# Reshaping a nanobody's interface with an Hpt domain-containing protein

The target was an Hpt domain-containing protein: MIRLKNMDSVQPIYSQLACDPEIADIVDMFVSEIPGRVEKMLRQLNEKNWDELQRTAHQLKGSAGSYGFEPLSPSAHRVEQAIRNGEPEETIRQCVVELIDLCGQVRCGRPE

The starting nanobody, numbered sequentially rather than by an antibody scheme: EVQLVESGGGLVQAGGSLRLSCVASGIDIENDFMAWYRQPPGNERDWVATIGDDESLYADSVKGRFTVSRDNAKNTLYLQMNSLEPEDTATYYCWDVYNDIWGQGTLVTVSS

Modelled complex:
Amino acid sequence: MIRLKNMDSVQPIYSQLACDPEIADIVDMFVSEIPGRVEKMLRQLNEKNWDELQRTAHQLKGSAGSYGFEPLSPSAHRVEQAIRNGEPEETIRQCVVELIDLCGQVRCGRPE
Amino acid sequence: EVQLVESGGGLVQAGGSLRLSCVASGIDIENDFMAWYRQPPGNERDWVATIGDDESLYADSVKGRFTVSRDNAKNTLYLQMNSLEPEDTATYYCWDVYNDIWGQGTLVTVSS
């Protein structure tokens, strides 16, 4: 059973820095923390904790960029901006869902 | 008019399996970002799993034992629970995150 190799995954996101052995461990740590970050954002969304959700999105934007996961940064930015601009809750939910969907595509290692 | 209705809960011995269903009516959940949560007796609701377009994410406590899936033709979300443990005892809820709609829950009791 090769659940670890998700053959149904269409668009995996790898770190642009994955070939650098000096940061591979840090990249792996970032990926391993993704489920916890998702749980945190879902809790903040459900509780309508907009200030904390904005802060979580901001932190994710910065760390994703630093560790070479650039595709996450624009999506995390959209969450920040939707909250900062006072956009409707439905829009904030849409932005958060899009970010979390990208989080599900993040992978350790490097592209083959 | 919109409802999510969970079913499939019940009493099961440790090591057993159950499949929960969440049937949507009044909305089409095709490709919606969906989540399963559980509330153990006397505790707060805990995240279990999410499913988006292509990817699923799981809490560490259920990874490898639980599988989330959907059948768009039946407008139904599933949670397959294997290798059940007494700590899995809880009321299980589905949540359409995009539309912010919760089901009423189905009770799972795992006895030793």

All structures and changes in binding were predicted by computer, and none was measured in the lab.

## CDR2 and the helix at target Pro35

The first trial put phenylalanine in place of the binder's Leu57 and proline in place of Tyr58. The predicted hold on the target was tighter, and this design became the reference, the best so far and the basis for further swaps.

Leu57 had rested on target Val38 and Gly104. The larger Phe57 kept both and reached Ile34 and Pro35, nonpolar partners that suit an aromatic ring. Pro58 gave up the tyrosine's faint touch on target Pro35, which binder Asp60 now met. The ring's wider coverage was a plausible source of the gain, although this trial did not separate the swaps.

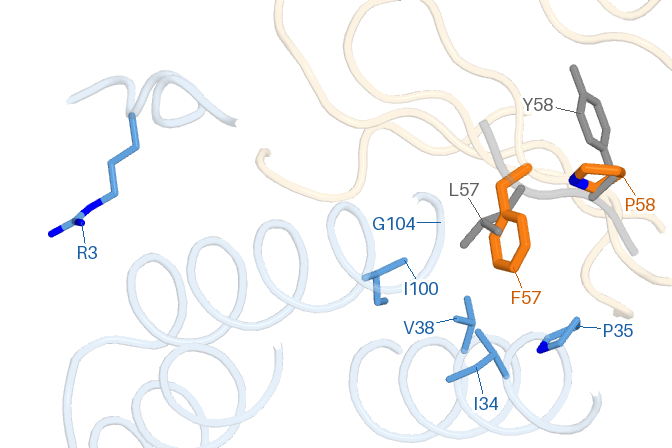
Phenylalanine in place of Leu57 and proline in place of Tyr58 near target Ile34, Pro35 and Val38, with old side chains gray, new ones orange and target residues blue. Throughout, dashed lines are the polar contacts of just the one model drawn; the text follows the consensus of the predictions, so the two can differ.

## CDR3 and the surroundings of target Arg93

For the variant with asparagine in place of Asp100, predicted affinity fell far below the reference. Asp100 had formed a salt bridge with target Lys48 and leaned on Arg93, while sitting near the like-charged Glu89. The variant could not be placed reliably, suggesting that the acid's attractions outweighed its repulsion in this design.

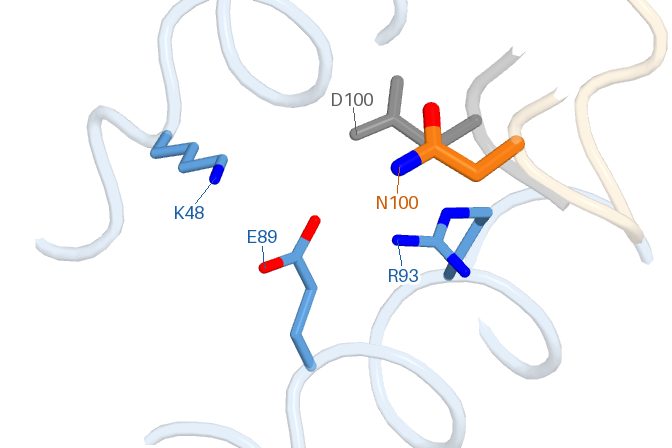
Asparagine in place of Asp100, with target Lys48, Glu89 and Arg93.

When the binder took threonine in place of Tyr98 together with asparagine in place of Asp100, it was predicted to bind less strongly. Tyr98 had lain against target Ile2, Arg3 and Gln94 and made a backbone hydrogen bond to Arg93. Removing both ring and charge may have left CDR3 poorly anchored, but no dependable structure showed this.

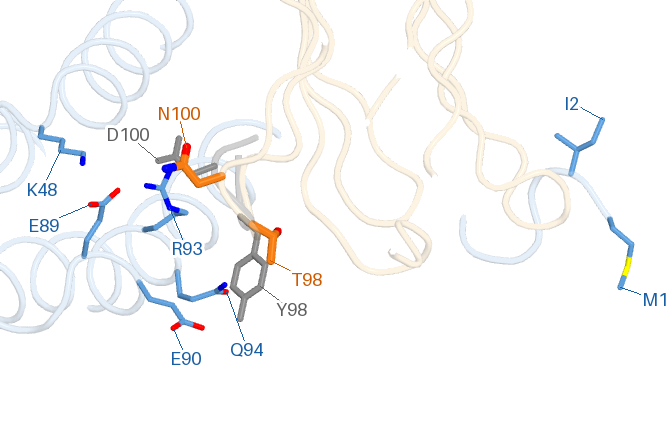
Threonine in place of Tyr98 and asparagine in place of Asp100, with target Lys48, Arg93 and Gln94.

The next trial repeated those two swaps and added leucine in place of Phe33 and histidine in place of Asp54. The modelled hold tightened, and all four entered the reference.

Leu33, in CDR1, covered target Val97 and Ile100 as phenylalanine had. His54 reached target Val10 and Gln105, where aspartate had found no lasting partner. Thr98 made a backbone hydrogen bond to target Gln94, and Asn100 rested on Arg93. Binder Thr50 gained target Leu42, while binder Trp47 lost Val38 and Leu42 and binder Asp60 lost Pro35. Swaps that had hurt as a pair were thus accommodated in new company, perhaps because His54 supplied another anchor.

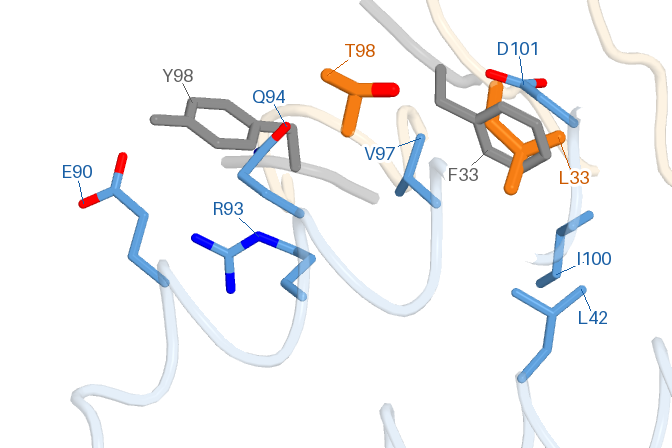
Threonine in place of Tyr98 and leucine in place of Phe33, with target Arg93, Gln94, Val97 and Ile100.

With tyrosine in place of Trp95, computed affinity stayed about level, and the reference kept tryptophan. Its packing against target Leu42 and Asn46 was exchanged for tyrosine's hydrogen bonds to Asn46 and Arg93. Binder Trp47 regained target Val38 as binder Thr50 lost Leu42, so gains and losses apparently balanced.

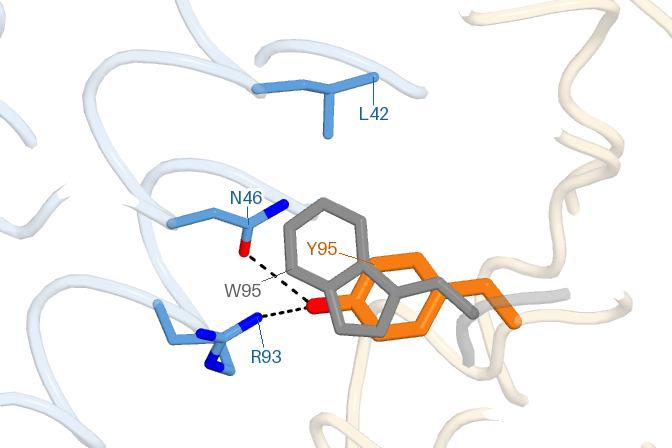
Tyrosine in place of Trp95, with target Leu42, Asn46 and Arg93.

## The nonpolar face of the target's helices

Given asparagine in place of Phe57, the binder was expected to bind far less strongly. The ring had spanned target Ile34, Pro35, Val38 and Gly104, whereas asparagine only grazed Pro35 and Val38. A short polar side chain probably left this hydrophobic patch poorly covered.

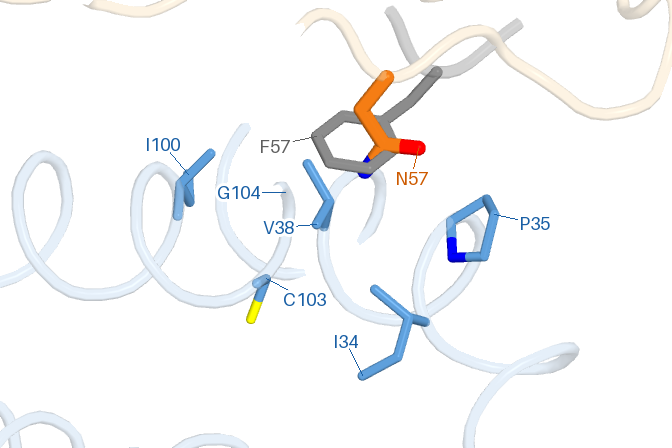
Asparagine in place of Phe57, with target Ile34, Pro35, Val38 and Gly104.

Another trial combined tyrosine in place of Leu33, leucine in place of Gly52, phenylalanine in place of Glu55 and glycine in place of Asn100. The predicted hold was far looser, and no trustworthy arrangement emerged. Glu55 had formed a salt bridge with target Arg107, and Asn100 had met Arg93. Extra bulk might have crowded target Val97 and Ile100 beside Leu33, or Asp101 beside Gly52, but no single swap could be blamed.

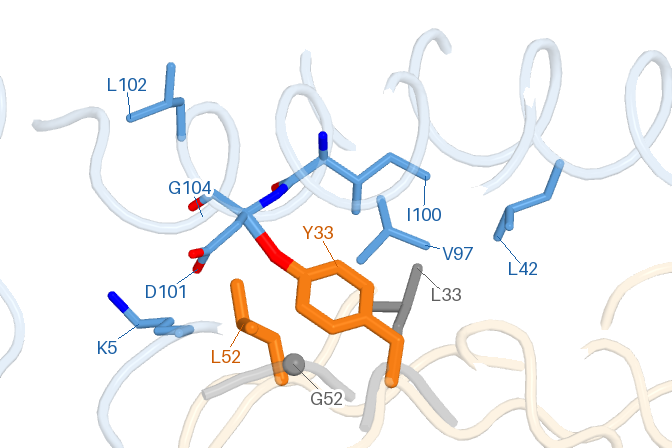
Tyrosine in place of Leu33 and leucine in place of Gly52, with target Val97, Ile100 and Asp101.

For histidine in place of Gly52 with glutamate in place of the binder's Val97, predicted affinity fell steeply. The valine had sat against target Leu42, and the glycine had just brushed Asp101. Burying a charge against leucine is costly, and histidine needs more room than glycine. Either could explain the loss, since the variant's position was unresolved.

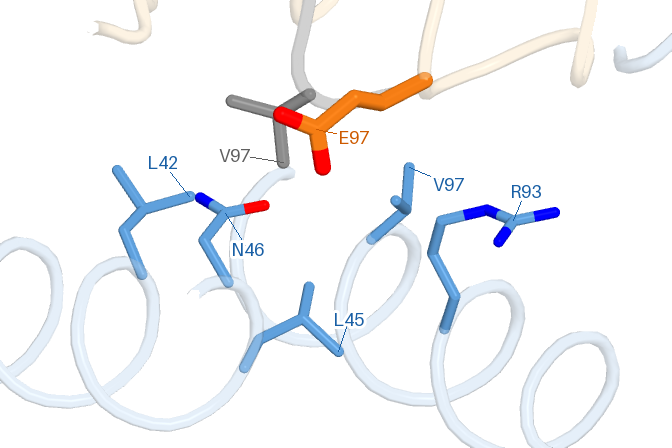
Glutamate in place of binder Val97, with target Leu42, Leu45 and Arg93.

With arginine in place of Leu33 and leucine in place of Thr50, the binder was predicted to bind much less strongly. Leu33 had covered target Val97 and Ile100, and Thr50 had touched Leu42. Again the model settled on no reliable complex. Arginine's charge may have suited the nonpolar surface poorly, or the larger Leu50 may not have fitted.

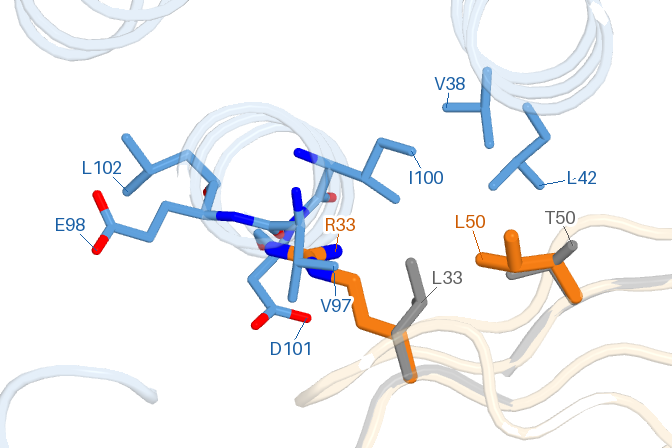
Arginine in place of Leu33 and leucine in place of Thr50, overlaid on the earlier design's pose, with target Leu42, Val97 and Ile100.

Next came phenylalanine in place of Leu33, glutamate in place of Asp53, alanine in place of Val97 and threonine in place of Asn99. The modelled hold was neither clearly tighter nor looser, and the reference stood.

The binder, however, had moved. Phe33 lay on target Met29, Phe30, Glu33 and Tyr67. Glu53 formed salt bridges with target Arg37 and Lys40, Ala97 met target Ser63, Ser66 and Tyr67, and position 99 still had no steady partner. Because a different surface was involved, the tie said little about these swaps at the original site.

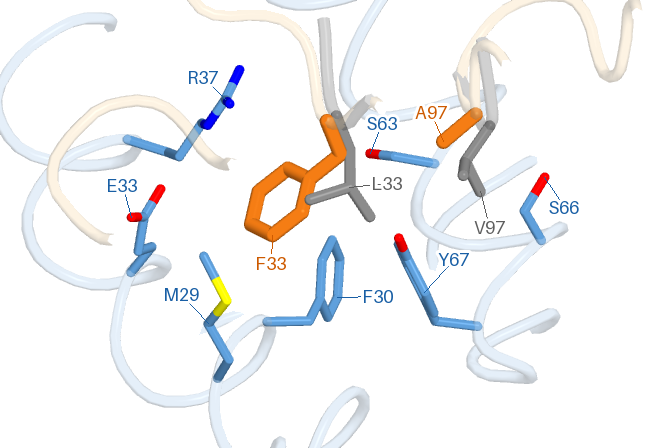
Phenylalanine in place of Leu33 and alanine in place of Val97, with the old binder overlaid on the new pose near target Met29, Phe30 and Tyr67.

For the variant with valine in place of Thr50, aspartate in place of Glu55, arginine in place of Phe57 and tryptophan in place of Asn100, computed affinity dropped sharply. The old residues had met target Leu42, Arg107, the Pro35 patch and Arg93, respectively, and the new ones could not be located with confidence. Trading the Phe57 ring for a charge was a likely contributor, though not an isolated one.

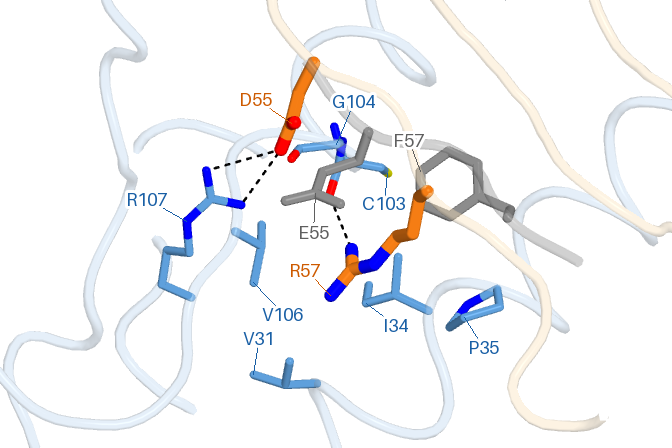
Arginine in place of Phe57 and aspartate in place of Glu55, with target Ile34, Pro35, Gly104 and Arg107.

When leucine returned in place of Phe57, the binder was predicted to bind far less strongly. It shifted, carrying Leu57 away from the Pro35 patch to target Leu42, Leu45 and Arg93. Hydrophobicity alone seemed insufficient in this design, and the ring's size and shape probably helped to seat the binder.

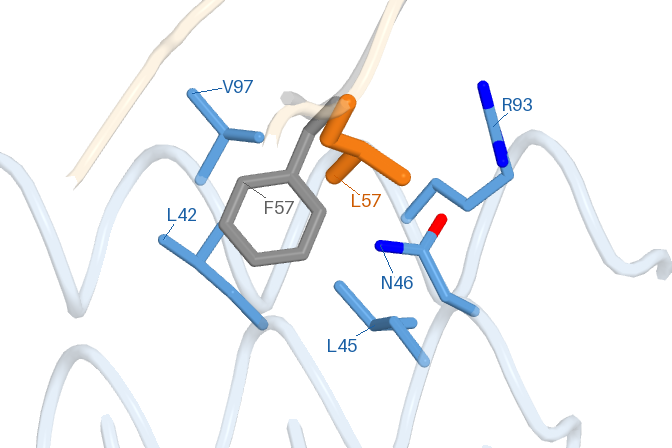
Leucine in place of Phe57, with the old binder overlaid on the new pose near target Leu42, Leu45 and Arg93.

## The CDR2 loop and target Asp101

The following trial put glycine in place of Glu55. The predicted hold was tighter, and Gly55 joined the reference. The salt bridge to target Arg107 disappeared and contact with Gly104 dwindled, but binder Asp53 gained a backbone hydrogen bond to target Asp101. Glycine's flexibility may have let the loop settle in a way that was worth more than the charge pair.

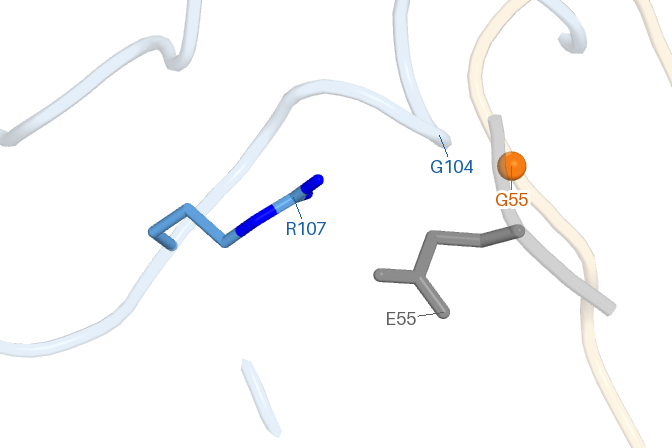
Glycine in place of Glu55, with target Gly104 and Arg107.

For phenylalanine in place of His54, predicted affinity stayed roughly level, so histidine remained. Both rings lay against target Val10 and Gln105, with phenylalanine touching Gly104 instead of Asp101. The site appeared to accept a ring with or without polar atoms.

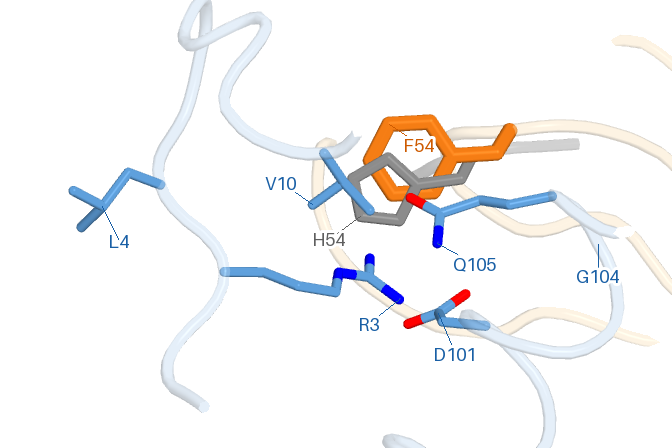
Phenylalanine in place of His54, with target Val10, Asp101, Gly104 and Gln105.

With valine in place of Thr50 as well as phenylalanine in place of His54, the binder was expected to bind about as strongly as the reference, and neither swap was kept. Valine, similar in shape to threonine, still met target Leu42, while Phe54 moved onto target Ile100, Asp101 and Gly104. Binder Asp53 lost both its hydrogen bond and its like-charge encounter with Asp101, changes that perhaps offset each other, and binder Phe57 lost touch with target Cys103.

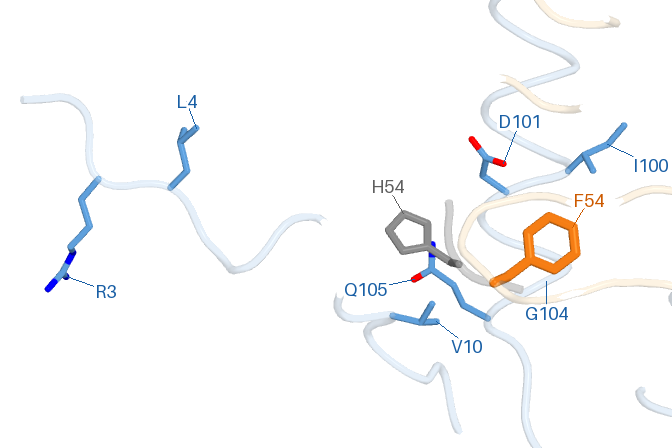
Phenylalanine in place of His54, with target Ile100, Asp101 and Gly104.

A further trial brought valine in place of Asp53, leucine in place of Trp95, serine in place of Val97 and asparagine in place of Thr98. The computed hold was much looser.

Backbone hydrogen bonds to target Asp101, Arg93 and Gln94 survived, and Asn98 added contact with target Val97. However, Leu95 lost the tryptophan's contacts with target Leu42 and Asn46, and Ser97 also let go of Leu42. Uncovering that leucine seemed the likeliest cost of the combination.

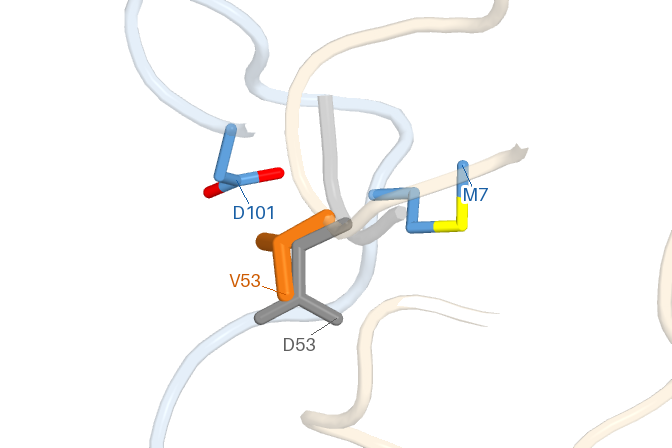
Valine in place of Asp53, with target Met7 and Asp101.

With aspartate back in place of His54, predicted affinity fell. Aspartate touched and hydrogen-bonded to target Gln105 but lost the ring's contacts with Val10 and Asp101. This suggested that coverage mattered more here than an added hydrogen bond, and a negative charge near target Asp101 may also have hurt.

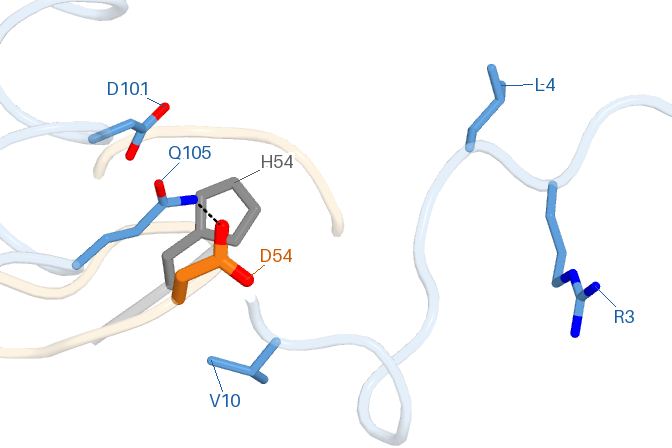
Aspartate in place of His54, with target Val10, Asp101 and Gln105.

Given valine in place of Asp53 and aspartate in place of Pro58, the binder was predicted to bind more strongly, and both swaps were kept. Val53 preserved the backbone hydrogen bond to target Asp101 without setting one acid beside another. Asp58, like proline, only skimmed target Pro35. Relief of repulsion was a reasonable explanation, though neither swap was tested alone.

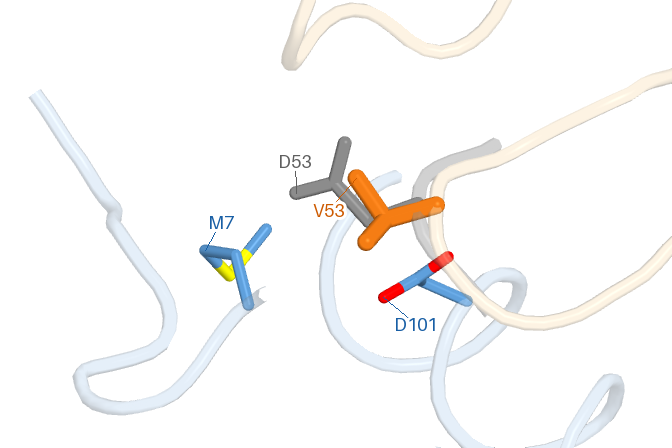
Valine in place of Asp53, shown beside target Met7 and Asp101.

## The whole interface

That design was the best overall, with a confidently modelled interface and predicted binding far stronger than at the start. It carried Leu33, Val53, His54, Gly55, Phe57, Asp58, Thr98 and Asn100.

Its sequence was: EVQLVESGGGLVQAGGSLRLSCVASGIDIENDLMAWYRQPPGNERDWVATIGVHGSFDADSVKGRFTVSRDNAKNTLYLQMNSLEPEDTATYYCWDVTNNIWGQGTLVTVSS

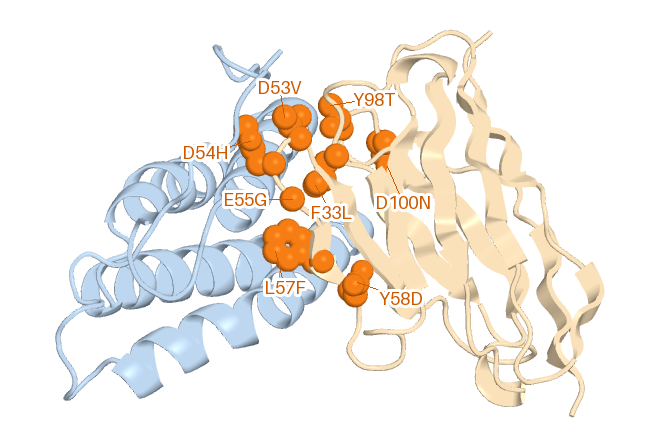
The final complex, with the target pale blue, the binder pale orange and side chains that differ from the start as orange spheres.

The predictions favored a binder that covered the nonpolar face of the target's helices. The clearest preference was for phenylalanine at binder position 57, over target Ile34, Pro35, Val38, Cys103 and Gly104. Binder Trp95, Val97 and Thr50 surrounded target Leu42, with tyrosine tolerated at 95 and valine at 50. Binder Leu33 covered target Val97 and Ile100, and framework Trp47 met target Pro35 and Glu39.

Near target Asp101, the predictions favored a ring at binder position 54, glycine at 55 and, less certainly, an uncharged residue at 53. Backbone hydrogen bonds tied CDR3 to target Arg93 and Gln94, although Thr98 and Asn100 succeeded only alongside Leu33 and His54.

The predictions argued against leucine or asparagine at 57 and aspartate at 54. On the weaker evidence of combined swaps, they also disfavored charges at 33, 57 or 97, bulk at 52, and shrinking 95 and 97 together.